Scientist: How does a small helical binder cover a greasy surface while accommodating the charges around it? The target is adaptor related protein complex 2 subunit mu 1.

Target sequence: MIGGLFIYNHKGEVLISRVYRDDIGRNAVDAFRVNVIHARQQVRSPVTNIARTSFFHVKRSNIWLAAVTKQNVNAAMVFEFLYKMCDVMAAYFGKISEENIKNNFVLIYELLDGEAGGLARQRA

Starting minibinder: NNEKEELKELGRLMPKLFGSDDNKEIKKLIKEIEKKVKKLLKTDDPEIKFRASLAGALFKPFVEMWEKMQ

Predicted starting complex, target first:
Amino acid sequence: MIGGLFIYNHKGEVLISRVYRDDIGRNAVDAFRVNVIHARQQVRSPVTNIARTSFFHVKRSNIWLAAVTKQNVNAAMVFEFLYKMCDVMAAYFGKISEENIKNNFVLIYELLDGEAGGLARQRA
Amino acid sequence: NNEKEELKELGRLMPKLFGSDDNKEIKKLIKEIEKKVKKLLKTDDPEIKFRASLAGALFKPFVEMWEKMQ
């Protein structure tokens, strides 16, 4: 259902990037940054379609959260999912901010990406 | 420690759930994750309980989204 989750700071720098489906290209992270965060005209819609890929986003303080998928999904349900994910992060880590996300990277990656050591313990 | 291994397995299941497009697989993963979270929440270890609570809290929004789409 969800192809990936991306979290960016106010400058468009990636804080969290997780791809769950192989139909989401590596350039999806960059595509959102260029076409939404750094758009020449302010993007008013919380849904952006780029190359048959749908990006659903919310902004909390100066943090961007995006869910990306190539599947047909109900947009209202995806936004509810994102809102509740934001609520959970705020409840457990404090307000949604770059500092609070960075201070809890290990926990966030452990639960969204698998084992906490998956990034650091990758086998040769 | 058995509880730490259950937490690791929970972390492996969550990405599979989020990316799945198979309703039968989603139903199986929901049941397995629910069972593991409920079991882990019975622990006396505060760190394990906190991590299980967080996992359950991150898991619930996906389940609600999926159920409304059914």

Colleague: Every structure and binding effect here is computed, not measured. Each trial edits the binder and is compared with the best design so far.

Scientist: What about isoleucine in place of Phe50 and tyrosine in place of Glu64?

Colleague: That is expected to hurt. Position 50 loses its packing against target Tyr92, and Tyr64 trades a salt bridge with target Lys84 for packing and a hydrogen bond to nearby Glu80.

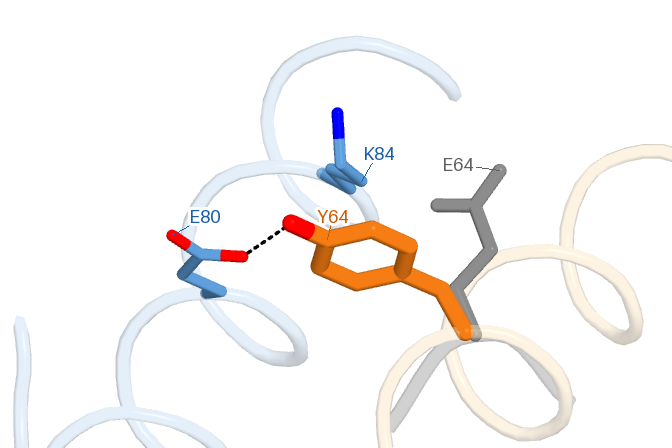
Tyrosine (orange) in place of Glu64 (gray), beside target Glu80 and Lys84 (blue). Only one of the repeated predictions is pictured each time, with dashes for its possible hydrogen bonds; only those that persist from model to model count as bonds in the text.

Scientist: Leucine in place of both Pro15 and Phe62?

Colleague: This is expected to hurt badly. Pro15 lay against target Tyr20 and Asp113, and Phe62 against target Met1 and Phe81. No reliable bound arrangement emerges, so the new contacts are unknown.

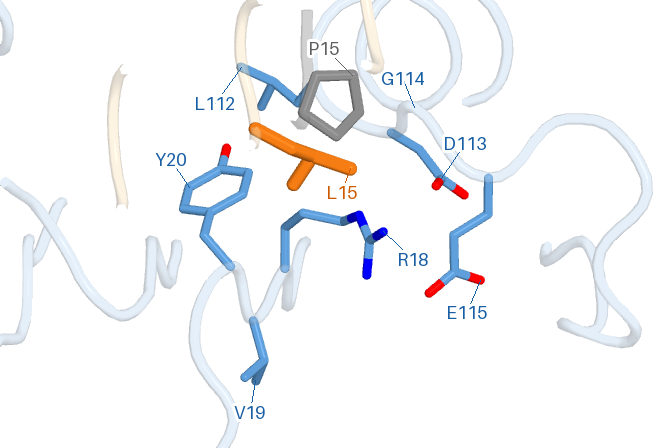
Leucine in place of Pro15, near target Tyr20 and Asp113.

Scientist: Aspartate in place of Ala57 and phenylalanine in place of Pro61?

Colleague: They are expected to hurt greatly, and the binder's placement becomes uncertain. Aspartate may bury a charge against target Val88 and Tyr92, while phenylalanine may crowd target Phe81 and Lys84.

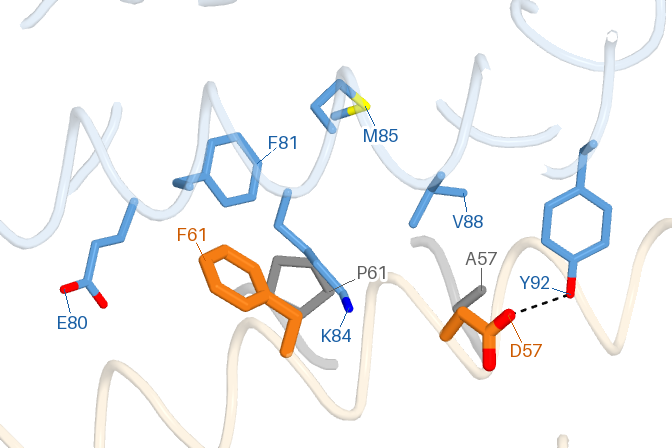
Aspartate in place of Ala57 and phenylalanine in place of Pro61, near target Phe81, Lys84, Val88 and Tyr92.

Scientist: Valine in place of Ala57 and methionine in place of Phe62?

Colleague: That pair is expected to hurt severely. Met62 still reaches target Met1 and Phe81, but the binder shifts: position 57 leaves target Val88 and Tyr92 for Lys84, and binder Ser53 loses its hydrogen bonds. Perhaps only a small side chain fits at 57.

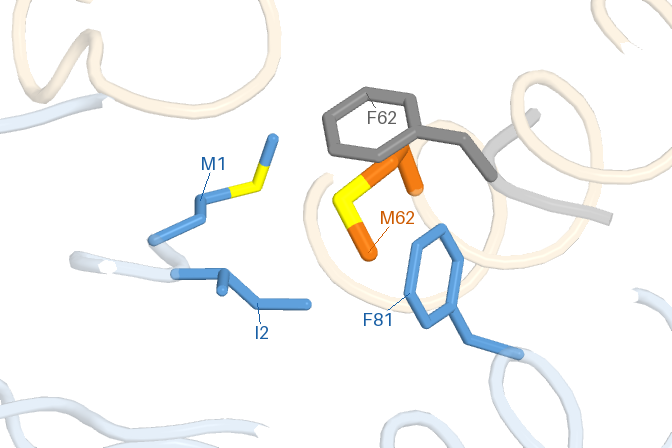
Methionine in place of Phe62, near target Met1, Ile2 and Phe81.

Scientist: Phenylalanine in place of Leu54 and alanine in place of Pro61?

Colleague: These are expected to help, and both carry forward. On the binder's third helix, Phe54 keeps target Tyr92, Phe93 and Leu111 and adds Val88 and Leu107, plausibly filling that hydrophobic patch better. Ala61 retains proline's contacts and may steady the helix. Either edit could be responsible.

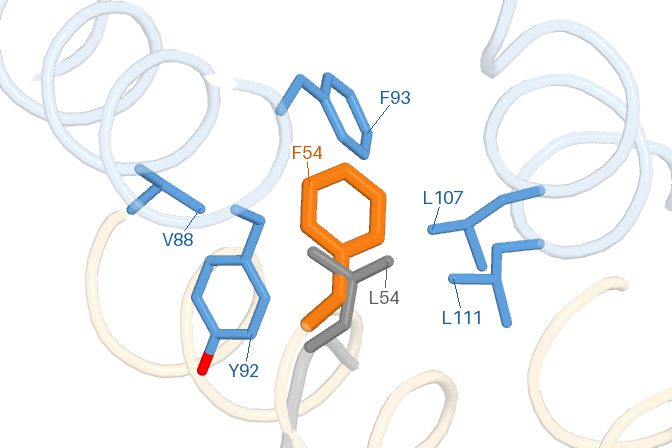
Phenylalanine in place of Leu54, among target Val88, Tyr92, Phe93, Leu107 and Leu111.

Scientist: Isoleucine in place of Phe50 and tyrosine in place of Leu58?

Colleague: They are expected to hurt considerably. Tyr58 adds target Met85 and Leu112, but position 50 loses target Leu107 and only grazes Tyr92.

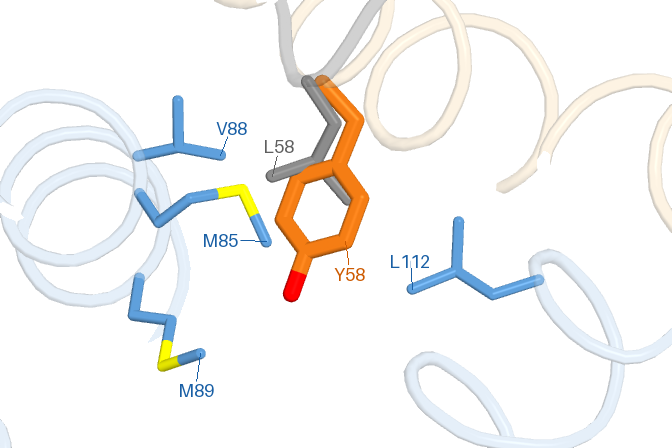
Tyrosine in place of Leu58, near target Met85, Val88 and Leu112.

Scientist: Glutamine in place of Gly11 and methionine in place of Lys68?

Colleague: This trial is expected to hurt. Gln11 gains packing against target Glu110. Met68 still touches target Met77 but, being uncharged, gives up the salt bridge to target Glu80.

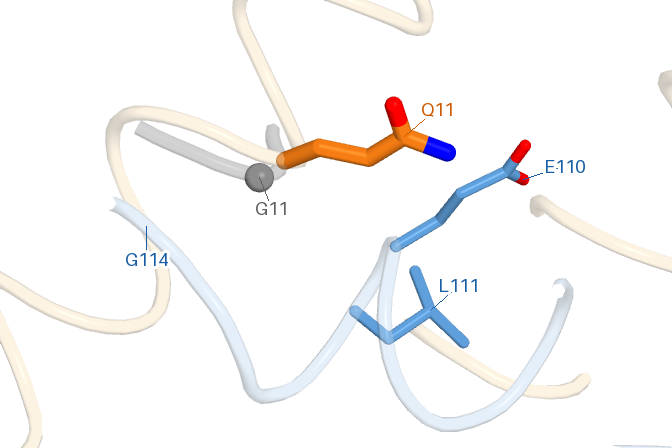
Glutamine in place of Gly11, near target Glu110, Leu111 and Gly114.

Scientist: Glutamate in place of Asp21 and arginine in place of Phe54?

Colleague: That is expected to hurt badly, with no dependable complex predicted. Arginine probably forces a charge into the hydrophobic patch, though disturbing Asp21's salt bridge to target Arg21 could contribute.

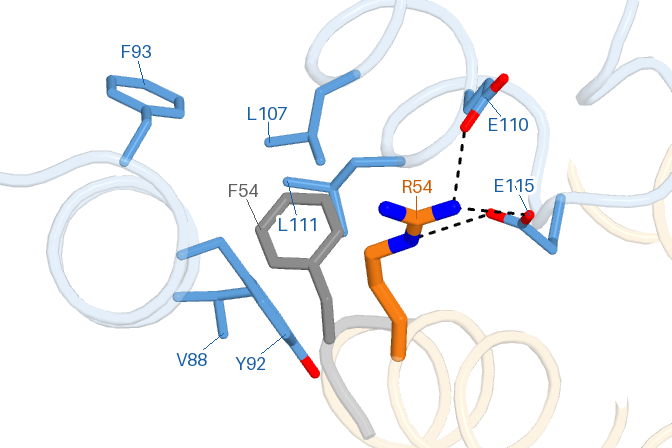
Arginine in place of Phe54, near target Val88, Tyr92 and Phe93.

Scientist: Lysine in place of Glu32 and alanine in place of Arg51?

Colleague: Together they are expected to help, and both stay. Position 32, on the second helix, has no lasting target contact either way. Position 51 exchanges target Leu107 and a Glu110 salt bridge for packing against Ile108. These contacts don't readily explain the gain.

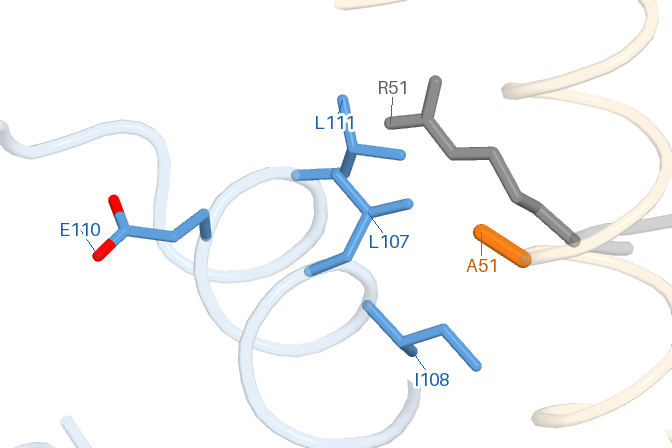
Alanine in place of Arg51, near target Leu107, Ile108 and Glu110.

Scientist: Alanine in place of Pro15 and leucine in place of Phe54?

Colleague: The pair is expected to hurt. Ala15 still meets target Tyr20, while Leu54 loses target Val88, Met89, Phe105 and Ile108 and gains Leu107 and Leu111. Leucine may fill the patch less well.

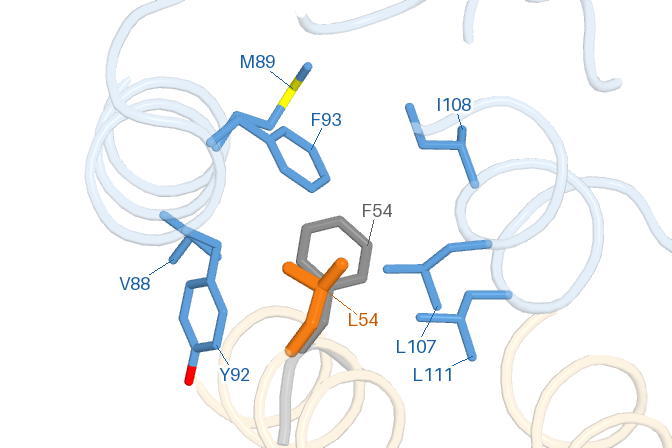
Leucine in place of Phe54, near target Val88, Met89 and Tyr92.

Scientist: Phenylalanine in place of Glu47 and tryptophan in place of Phe54?

Colleague: These are expected to hurt. Phe47 picks up target Leu107, but Trp54 swaps target Phe105 and Ile108 for Leu111, and binder Phe50 and Ala51 also lose Ile108. The bigger ring may not seat as well.

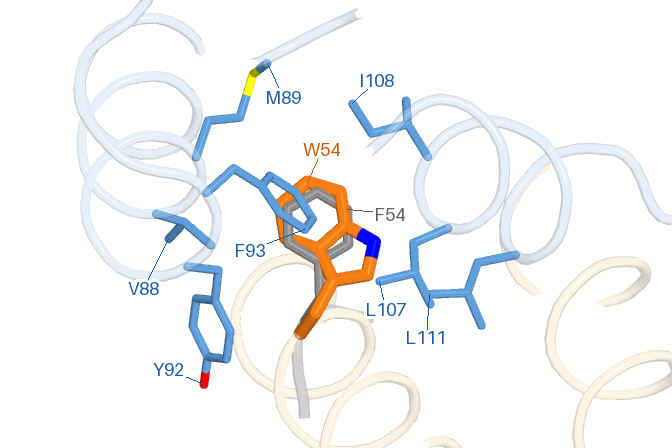
Tryptophan in place of Phe54, near target Tyr92, Ile108 and Leu111.

Scientist: Tyrosine in place of Leu58 and tryptophan in place of Glu64?

Colleague: This is expected to hurt greatly. Tyr58 leaves target Val88 and hydrogen bonds to target Tyr20, while Trp64 forfeits the salt bridge to target Lys84. Binder Phe18 and Gly19 also lose their backbone hydrogen bonds to target Ile2 and Met1.

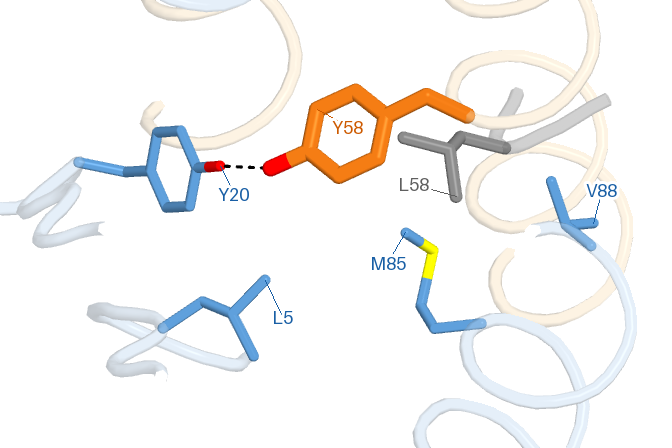
Tyrosine in place of Leu58, near target Leu5, Tyr20, Met85 and Val88.

Scientist: Aspartate in place of Ser20 and leucine in place of Phe54?

Colleague: They are expected to hurt severely. Leu54 again loses target Val88 and Met89. Where the binder's first helix runs into a loop, positions 18 to 20 lose their backbone pairing with target Met1 and Ile2, which may deepen the damage.

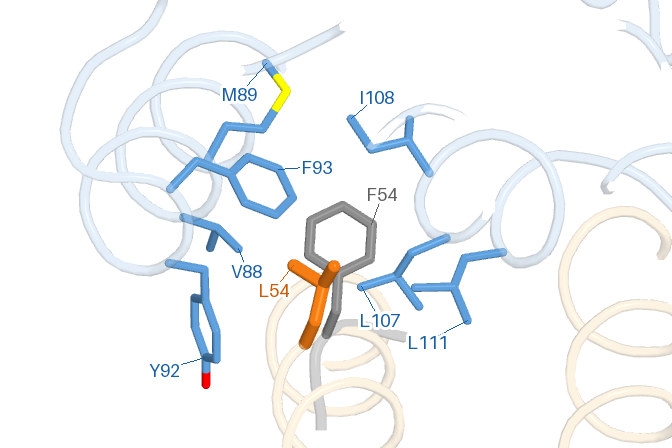
Leucine in place of Phe54, near target Val88, Met89 and Phe93.

Scientist: Glycine in place of Pro15 and valine in place of Ala55?

Colleague: That is expected to help, and both are kept. Gly15 only brushes target Tyr20, where proline packed, and position 55 has no steady target contact before or after. The contacts leave this gain unexplained.

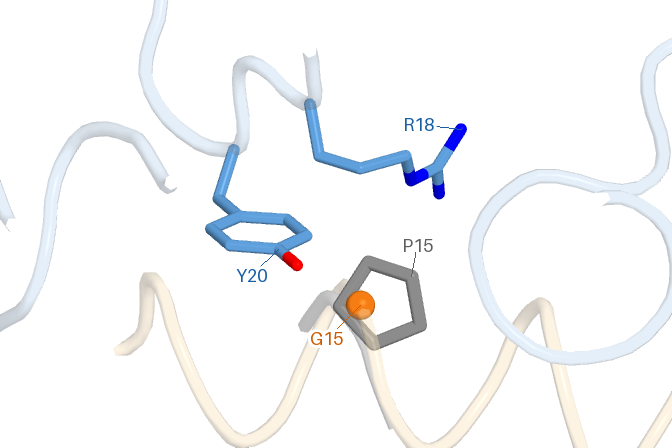
Glycine in place of Pro15, near target Arg18 and Tyr20.

Scientist: Leucine in place of both Ile26 and Ser53?

Colleague: This trial is expected to hurt. Position 26 remains marginal to the interface. Leu53 still rests against target Tyr92 but loses serine's hydrogen bonds to it, the likelier cost.

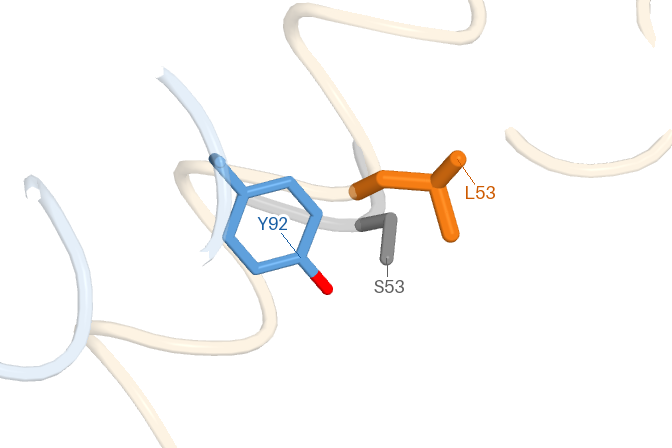
Leucine in place of Ser53, beside target Tyr92.

Scientist: Proline in place of Gly15 and methionine in place of Phe54?

Colleague: Together they are expected to hurt. Proline regains target Tyr20, and Met54 trades target Met89 for Phe105 and Ile108. A flexible chain may suit the aromatic neighbors less than a ring, but proline could also be responsible.

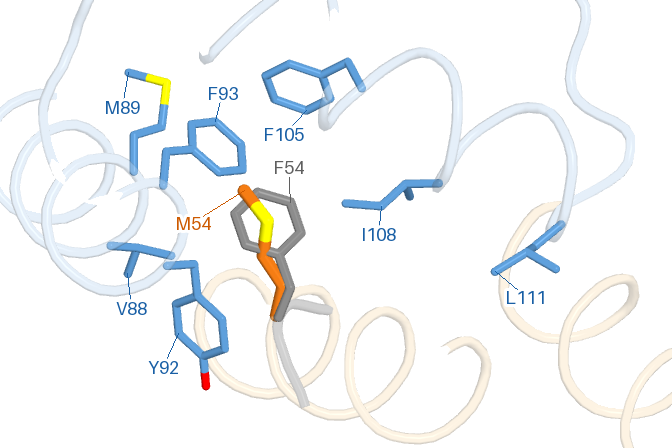
Methionine in place of Phe54, near target Met89, Phe105 and Ile108.

Scientist: Aspartate in place of Ser20 and threonine in place of Phe54?

Colleague: These are expected to hurt. Asp20 keeps the backbone bond to target Met1 this time, so aspartate need not break it. The small, polar Thr54 loses target Val88, Met89 and Tyr92, and binder Ser53 loses its hydrogen bonds.

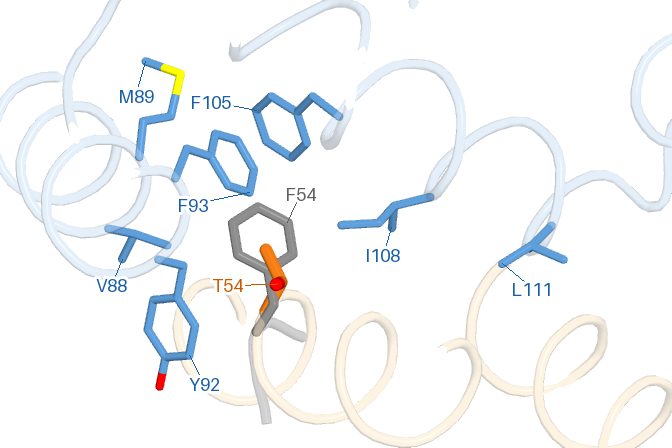
Threonine in place of Phe54, near target Tyr92, Phe93 and Ile108.

Scientist: Isoleucine in place of Leu7 and leucine in place of Phe18?

Colleague: That is expected to hurt. Position 7 loosens its contact with target Leu111. Leu18 keeps phenylalanine's partners, though it may cover target Tyr20 and Phe81 less fully.

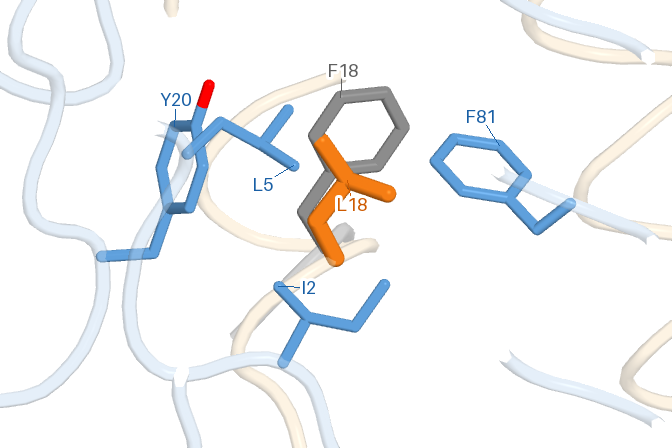
Leucine in place of Phe18, near target Ile2, Tyr20 and Phe81.

Scientist: Which design is best overall?

Colleague: The one carrying Gly15, Lys32, Ala51, Phe54, Val55 and Ala61. It is predicted to bind far better than the start, with a confidently modelled interface.

Final sequence: NNEKEELKELGRLMGKLFGSDDNKEIKKLIKKIEKKVKKLLKTDDPEIKFAASFVGALFKAFVEMWEKMQ

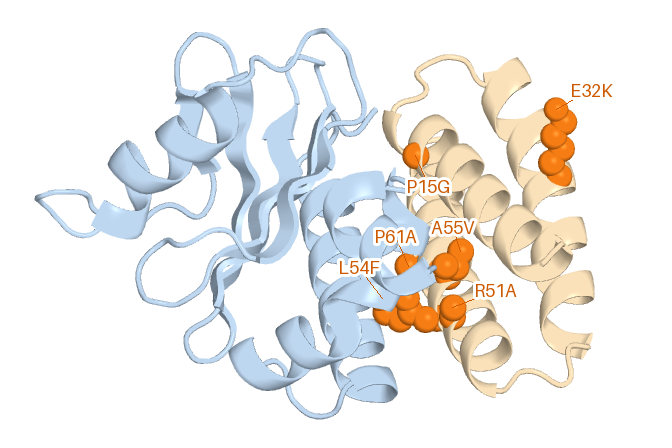
The final complex, with the target pale blue, the binder pale orange and side chains that differ from the start as orange spheres.

Scientist: So what does this target want from a binder?

Colleague: The predictions favor a hydrophobic third helix lying along target Met77 to Phe93. On the binder, that means phenylalanine at 50, 54 and 62, leucine at 58, alanine at 57 and 61, and Met65, Trp66 and Met69 covering the far end.

They also favor polar anchors: binder Ser53 bonding to target Tyr92, and binder Asp21, Glu64 and Lys68 pairing with target Arg21, Lys84 and Glu80, respectively. The binder's backbone at 18 to 20 pairs with the target's first residues, with Phe18's ring against target Tyr20 and Phe81.

Designs fare worse with charge at 54 or 57, a smaller or larger replacement for Phe54, tyrosine at 58, or those anchors broken. Because edits come in pairs, each single-position preference remains an inference.